Researcher: The target is aspartate kinase from Actinophytocola.

Target sequence: MHASSTAAKITVTGVPDHATAAVLRVVAEQGVVPGMVSRNPAGPVAVAFTVDRSAGPVVLAALGAARDRIGFRTVDLDDNVAVVMLTGAGLRADPVVPATFCEVLAREGVRLGLVSFDNARISATCGGHEAEATVRALREVFEVGRGVPTSRGWWRPSATIGR

Starting binder: DEDEGKYELEIVELEEVGGYYHITLVIRDKGEVVVTIIINSDDKKQVKSILKTLLRVLSSSLSSSSKEKLKALIKEFD

Modelled complex:
């Protein structure tokens, strides 16, 4: 199954060491489950994640109110994103699936920010206005059961959407 | 060098806990993070496959040192 959802991407910069949990606790206190949580500890620590677009302003405000207590430098909201997903057992059964997913996104020229690979799911952010075309392209490759339509001559995908 | 890609890859998390692997990679353009890649899996072969895919897909975009970092990471999953 392939899905997209409207999302907001939140980035918190300058997070003190060991304060990532405090950031995520503020999010949880809003009744919000963040997606695609990442922590970059190199340089000033940055924590990035997605929330449902409608939750973006509430989470941004709550983090802003907690800034001095937590000690992070900035929080930013990008409310013009969407999350596209590929779900199912295909990831475990066919190692070509991640490659095909990445190639479809590259062909669509989407504005990436976060990409997540896990046991049953591949997720990526794209611009909100790119979501429909991106999901359509993913469905044509994965739900129709055909390989990537790129007959580039070097590789023929055998990707099958997880079943 | 004319084949040198402009993006730098950094491995910012690499953990294995109870057979579960957690890896976070960032791609930087002139120091700024432009893509964050998160891998979570309990399947070592799947992790290796994803990393090899990333190396192949990003080969023309990454600096030589970044490609070597990724190759070294792939070897950890042999």
């Amino acid at each position: 199954m392939h899905a997209s959802s409207t999302a907001a991407k939140i980035t918190v910069t300058g997070v003190p060491d060991h304060a990532t949990a405090a950031v995520l606790r503020v999010v949880a206190e809003q009744g919000v489950v963040p997606g695609m949580v990442s922590r970059n500890p190199a340089g000033p620590v940055a924590v990035a994640f997605t929330v449902d677009r409608s939750a973006g302003p509430v989470v941004l405000a709550a983090l802003g109110a907690a800034r001095d207590r937590i000690g992070f430098r900035t929080v930013d909201l990008d409310d013009n994103v969407a999350v596209v997903m590929l779900t199912g057992a295909g990831l475990r059964a066919d190692p070509v699936v991640p490659a095909t997913f990445c190639e479809v996104l590259a062909r669509e020229g989407v504005r990436l920010g976060l990409v997540s690979f896990d046991n049953a799911r591949i997720s990526a952010t794209c611009g909100g206005h790119e979501a429909e075309a991106t999901v359509r392209a993913l469905r044509e490759v994965f739900e129709v059961g055909r390989g990537v339509p790129t007959s580039r001559g070097w590789w023929r995908p055998s990707a099958t959407i997880g079943r | 060098d004319e084949d040198e890609g402009k993006y730098e890859l950094e491995i910012v998390e690499l953990e294995e806990v109870g057979g579960y692997y957690h890896i976070t990679l960032v791609i930087r353009d002139k120091g700024e993070v432009v893509v964050t890649i998160i891998i979570n899996s309990d399947d070592k072969k799947q992790v290796k496959s994803i990393l090899k895919t990333l190396l192949r897909v990003l080969s023309s975009s990454l600096s030589s040192s970044s490609k070597e970092k990724l190759k070294a990471l792939i070897k950890e999953f042999d």

All structures and binding changes here are computed predictions, not experimental observations.

Researcher: In the first round, is E13Y with T36L predicted to enhance affinity, reduce it or leave it unchanged?

Modeller: Reduce it sharply, in the prediction. In the binder's first strand, Glu13 grazes target Arg39. In its third, Thr36 forms backbone hydrogen bonds with target Gly113 and Val115 and rests against Leu114. The variant has no reliable placement, and neither replacement can be singled out.

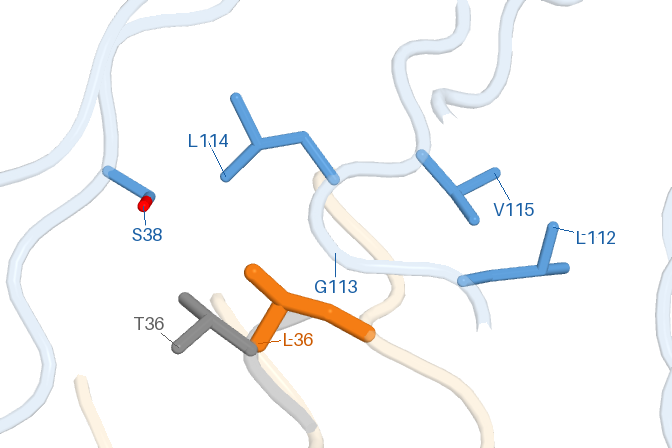
T36L near target Gly113, Leu114 and Val115, with the old side chain gray, the new one orange and target residues blue. Here and below, any dashes link polar atoms that lie close in one sampled model; the text counts only contacts that most of the models share.

Researcher: Does I38K improve predicted binding?

Modeller: No, it is a large regression. Binder Ile38, in the third strand, pairs its backbone with target Val115 and Phe117 and packs against Met36, Ser38 and Ser116. With lysine the docking becomes uncertain, probably because a charge is costly in that close packing.

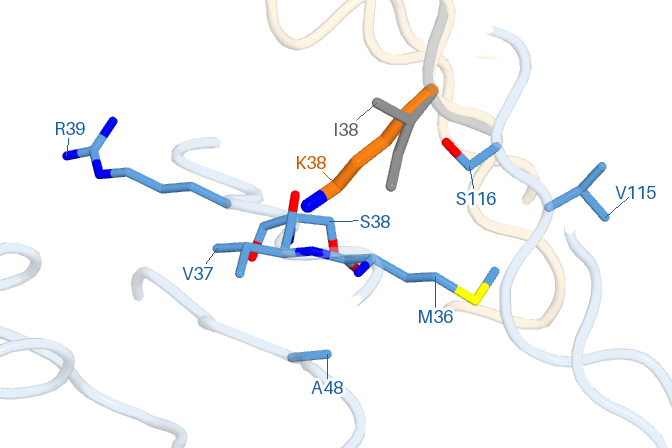
I38K laid onto the parent's pose, near target Met36, Ser38 and Ser116.

Researcher: Does modelled binding get better or worse with I37T and D42I?

Modeller: Much worse, most likely, with no clear binding arrangement. Binder Ile37 lies against target Phe117, while Asp42, in a binder loop, forms a salt bridge with target Arg92 and a hydrogen bond with Asn119. Threonine offers less nonpolar surface and isoleucine cannot make those side-chain bonds, so either could be responsible.

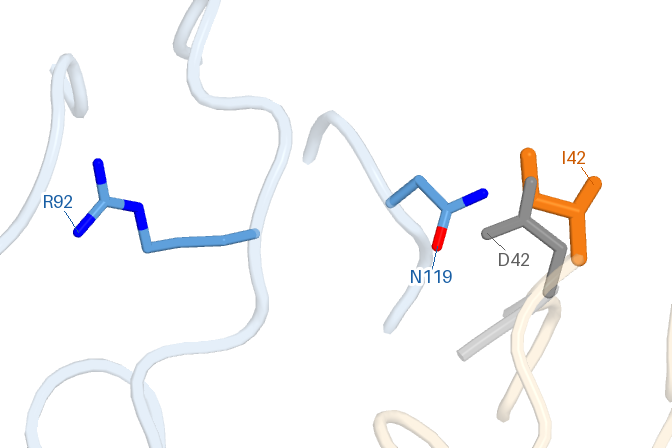
D42I beside target Arg92 and Asn119.

Researcher: Does R56K retain less predicted affinity than the parent sequence?

Modeller: Yes, less. Arg56, in the binder's first helix, forms a salt bridge with target Glu103. Lysine keeps the charge but leaves the complex poorly defined, so arginine's reach or broader hydrogen-bonding group may matter.

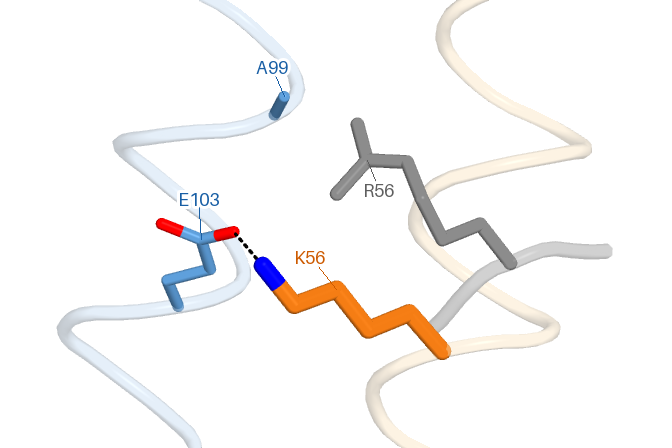
R56K near target Ala99 and Glu103.

Researcher: With T36S and N40I, would the complex be more or less stable?

Modeller: Far less stable, by prediction. Both positions belong to the binder strand that pairs with the target, where Asn40 bonds to the backbone of target Phe117. Serine removes a methyl group and isoleucine adds nonpolar bulk, but without a trustworthy structure their effects cannot be separated.

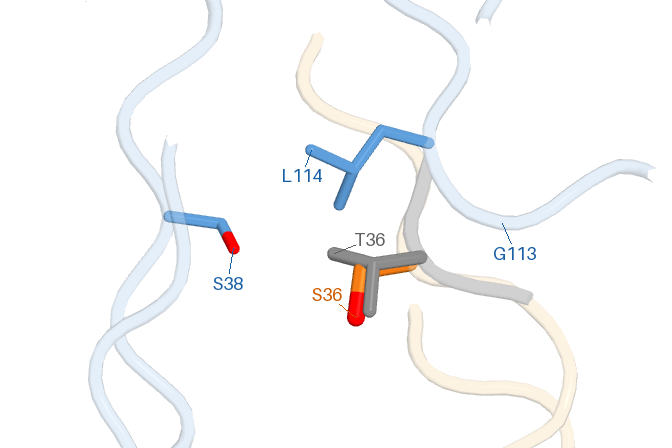
T36S laid onto the parent's pose, near target Ser38, Gly113 and Leu114.

Researcher: How would you classify E13N alone?

Modeller: As affinity-reducing in the model, which finds no convincing fit. Binder Glu13 only brushes target Arg39, but attraction between opposite charges may still help, and asparagine is neutral.

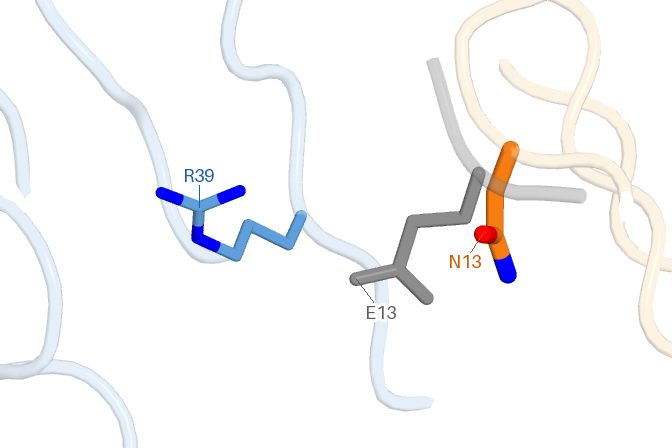
E13N beside target Arg39.

Researcher: Is T36V with I39M an improvement?

Modeller: No, a large predicted regression, with the binder's position unresolved. Valine removes the hydroxyl of binder Thr36, and flexible methionine replaces branched Ile39, which lies against target Phe117. Either might unsettle the pairing strand.

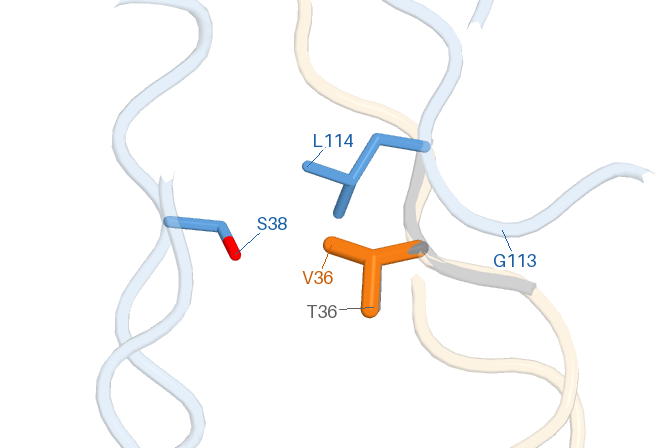
T36V laid onto the parent's pose, near target Ser38, Gly113 and Leu114.

Researcher: Better or worse with V26E and V33T?

Modeller: Binding is expected to be much worse. Val26, in the binder's second strand, packs against target Asn40, which Val33 in the third just reaches. No dependable complex emerges, perhaps because both replacements make a nonpolar patch more polar.

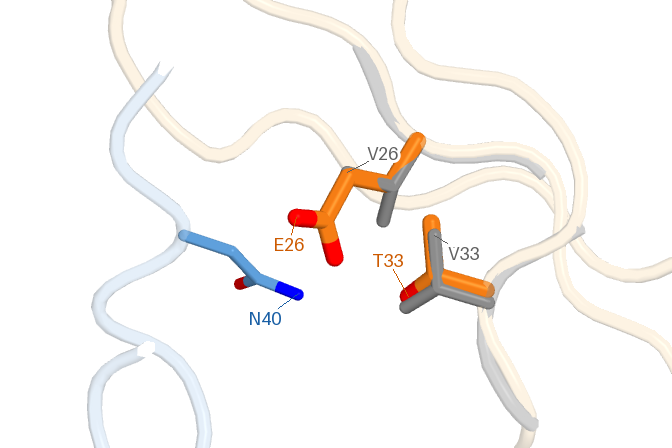
V26E and V33T laid onto the parent's pose, near target Asn40.

Researcher: Does E13K with N40E retain less affinity?

Modeller: Yes, far less is predicted, and the docking is unsettled. Binder Lys13 could repel target Arg39, consistent with the other variants lacking that glutamate. Binder Glu40 could equally be unwelcome, since this position pairs with target Phe117, next to acidic Asp118.

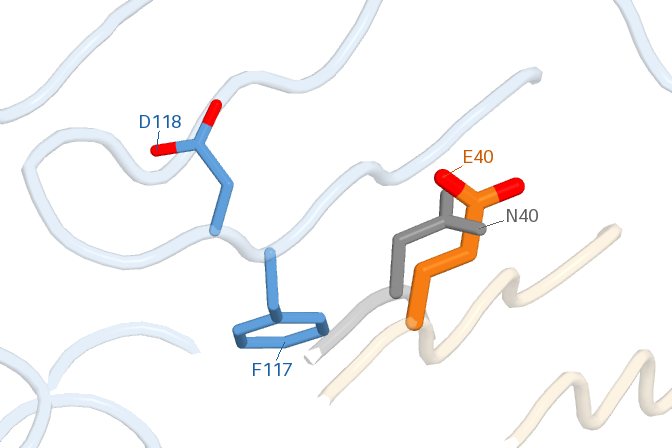
N40E near target Phe117 and Asp118.

Researcher: Would V12I make the complex more or less stable?

Modeller: Less stable, the model suggests. Val12, in the binder's first strand, sits against target Pro41. Isoleucine yields no reliable arrangement, which may mean there is little room for an extra carbon.

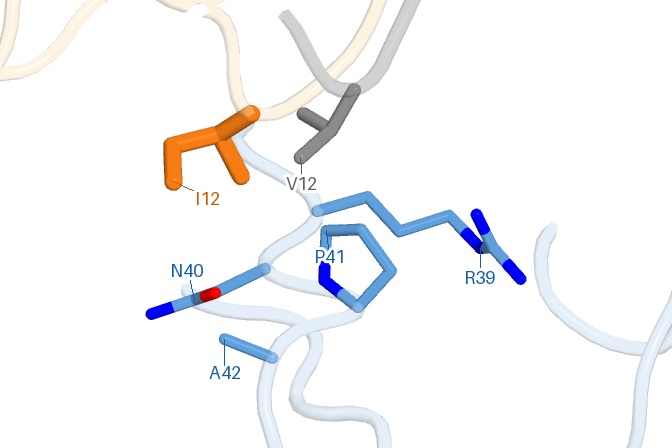
V12I near target Asn40, Pro41 and Ala42.

Researcher: Is R28K enhancing, reducing or neutral?

Modeller: Affinity-enhancing, as computed, and it joins the parent sequence. Arg28, in the binder's second strand, skims target Asn40 and Ala42, whereas lysine makes no lasting contact. The contacts do not explain the gain.

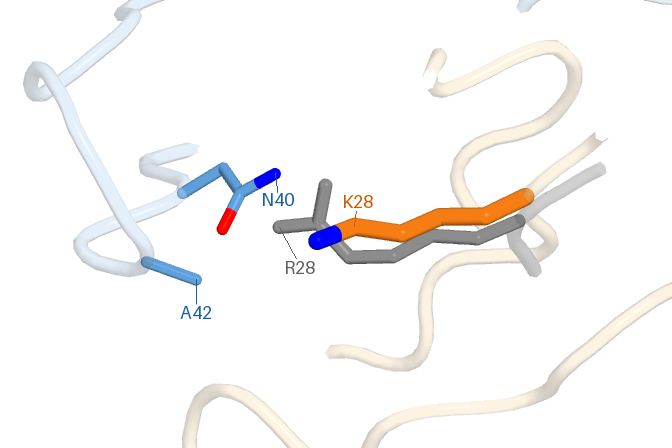
R28K near target Asn40 and Ala42.

Researcher: Does R56A improve on this parent sequence?

Modeller: No, predicted binding falls steeply and the placement is uncertain. Binder Arg56 has no persistent target contact in this parent, so a lost salt bridge is not a sufficient explanation. Still, both lysine and alanine fare worse than arginine.

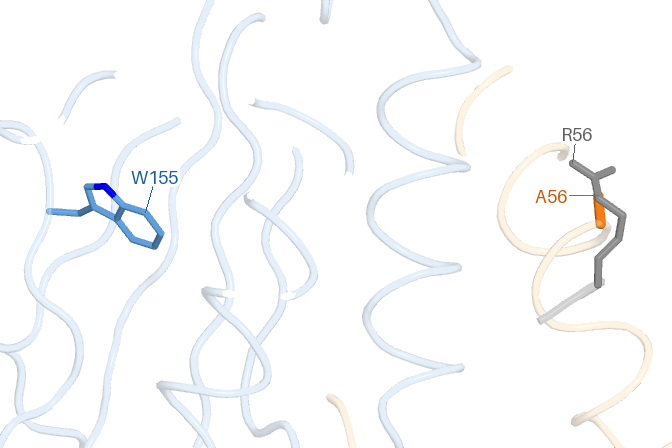
R56A shown with target Trp155.

Researcher: Does binding get better or worse with E10Y and V57T?

Modeller: Much worse, according to the prediction. Glu10, in the binder's first strand, grazes target Ala42, and tyrosine there finds no regular partner. Val57, in the binder's first helix, brushes target Cys102 and Glu103, while threonine brushes only Glu103. Such faint contacts hardly account for the drop.

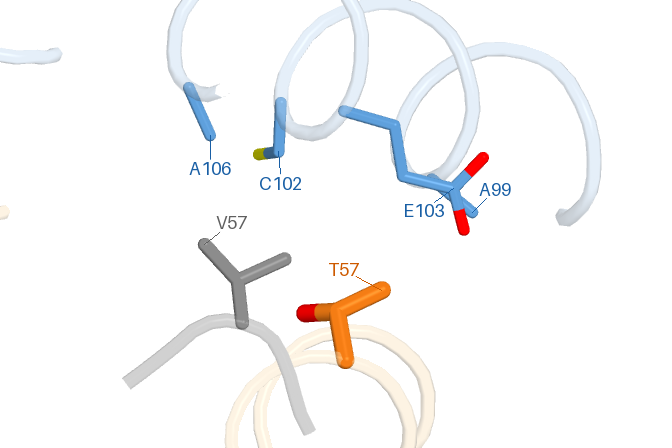
V57T near target Cys102 and Glu103.

Researcher: Does I37V with L54E retain less affinity than the parent sequence?

Modeller: Yes, far less in the model, with no well-defined complex. Valine shortens a binder side chain that meets target Phe117. Leu54, in the binder's first helix, has no sustained target contact, but a charge there might disturb the binder's own fold.

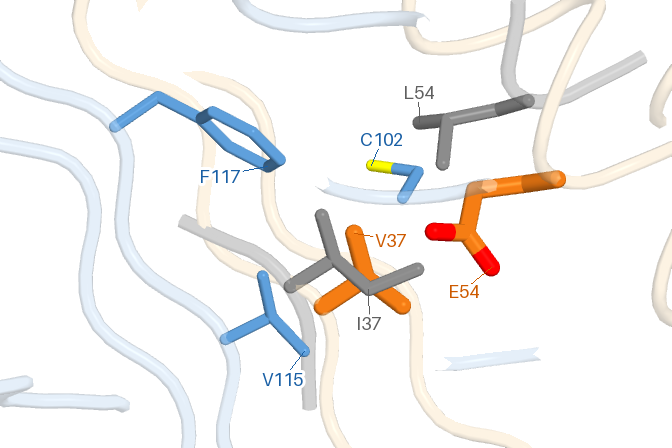
I37V and L54E near target Cys102, Val115 and Phe117.

Researcher: More or less stable with T53W?

Modeller: The complex is predicted to be much less stable. Thr53, in the binder's first helix, fits against Ala99 and Cys102 of a target helix. Tryptophan gives no credible docking and is probably too large for that space.

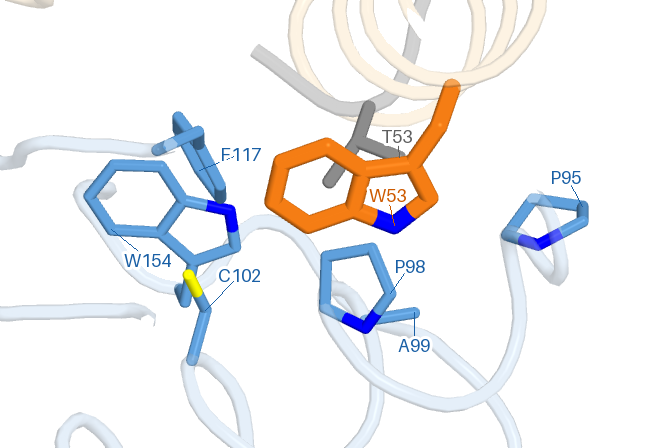
T53W near target Pro98, Ala99 and Cys102.

Researcher: How would you classify T36S with Q46Y?

Modeller: As strongly affinity-enhancing in the prediction, so both enter the parent sequence. Gln46, in the binder's first helix, only skims target Leu91, Arg92, Asp118 and Asn119. Tyrosine packs against Arg92 and hydrogen-bonds to the backbone of Asp118, a good use of a ring tipped with a hydroxyl. Binder Ser36 keeps the backbone pairing but loses the packing against target Leu114.

Elsewhere, binder Asp43 gains packing and a salt bridge with target Arg92, while binder Ile50 loses touch with target Pro98. Tyrosine is a plausible source of the gain, though neither replacement appears alone. Serine is evidently tolerated in this combination, despite the earlier result with N40I.

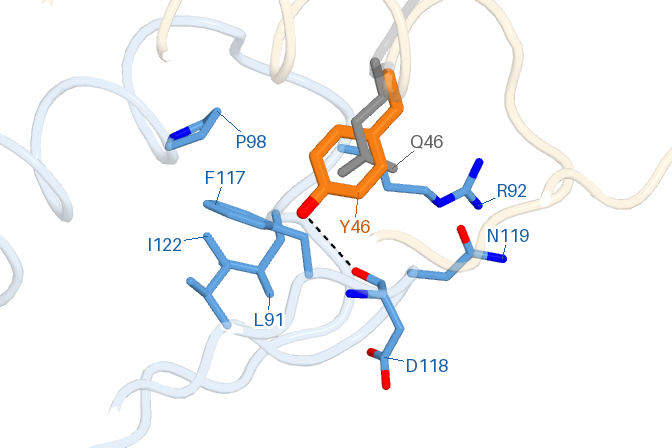
Q46Y near target Leu91, Arg92, Asp118 and Asn119.

Researcher: Is V12A with D43S an improvement?

Modeller: Yes, a predicted improvement, and both are kept. Binder Ala12 rests against target Asn40, where valine met Pro41. In the binder loop, Ser43 gives up aspartate's packing and salt bridge with target Arg92, now only grazing it.

Meanwhile, binder Glu13 gains a salt bridge with target Arg39, binder Ser36 a hydrogen bond with target Ser38, and binder Ile37 packing against target Val115. A smaller residue at position 12 may let the strands settle closer, which would fit the V12I result, but the credit belongs to the pair.

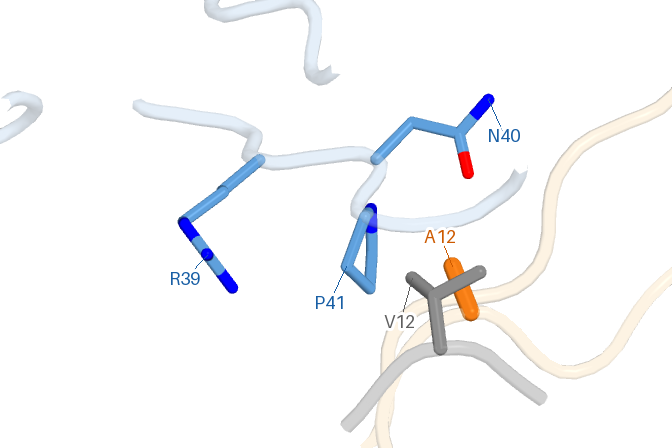
V12A near target Arg39, Asn40 and Pro41.

Researcher: Which design is best overall?

Modeller: The one carrying V12A, R28K, T36S, D43S and Q46Y. It is predicted to bind far better than the starting binder, with a confidently modelled interface.

Final binder: DEDEGKYELEIAELEEVGGYYHITLVIKDKGEVVVSIIINSDSKKYVKSILKTLLRVLSSSLSSSSKEKLKALIKEFD

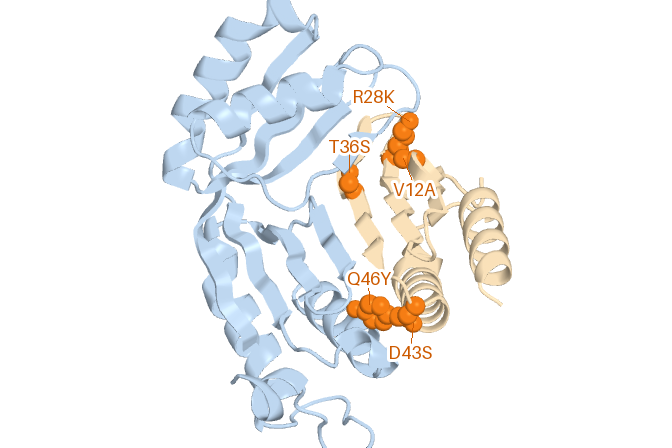
The final complex, with the target pale blue, the binder pale orange and side chains that differ from the start as orange spheres.

Researcher: What does this target want from a binder?

Modeller: The predictions favor a strand, binder residues 36 to 40, whose backbone pairs with target Gly113, Val115 and Phe117. Its isoleucines at 37, 38 and 39 supply nonpolar packing, joined at target Phe117 by Ile50 from the binder helix. That helix is best served by tyrosine at 46, against target Leu91, Arg92 and Pro98, and a compact residue at 53, facing target Ala99 and Cys102.

Around this core, the favored binder places Glu13 opposite target Arg39, Asp42 opposite target Arg92 and Arg56 opposite target Glu103. It has small residues at 12, 36 and 43, and lysine at 28.

The clearest things to avoid are a positive charge at binder position 38, extra bulk at 12 or 53, and giving up Glu13 or Arg56. Making the nonpolar positions 26, 37 or 54 more polar also looks unfavorable, though that evidence comes only from paired replacements.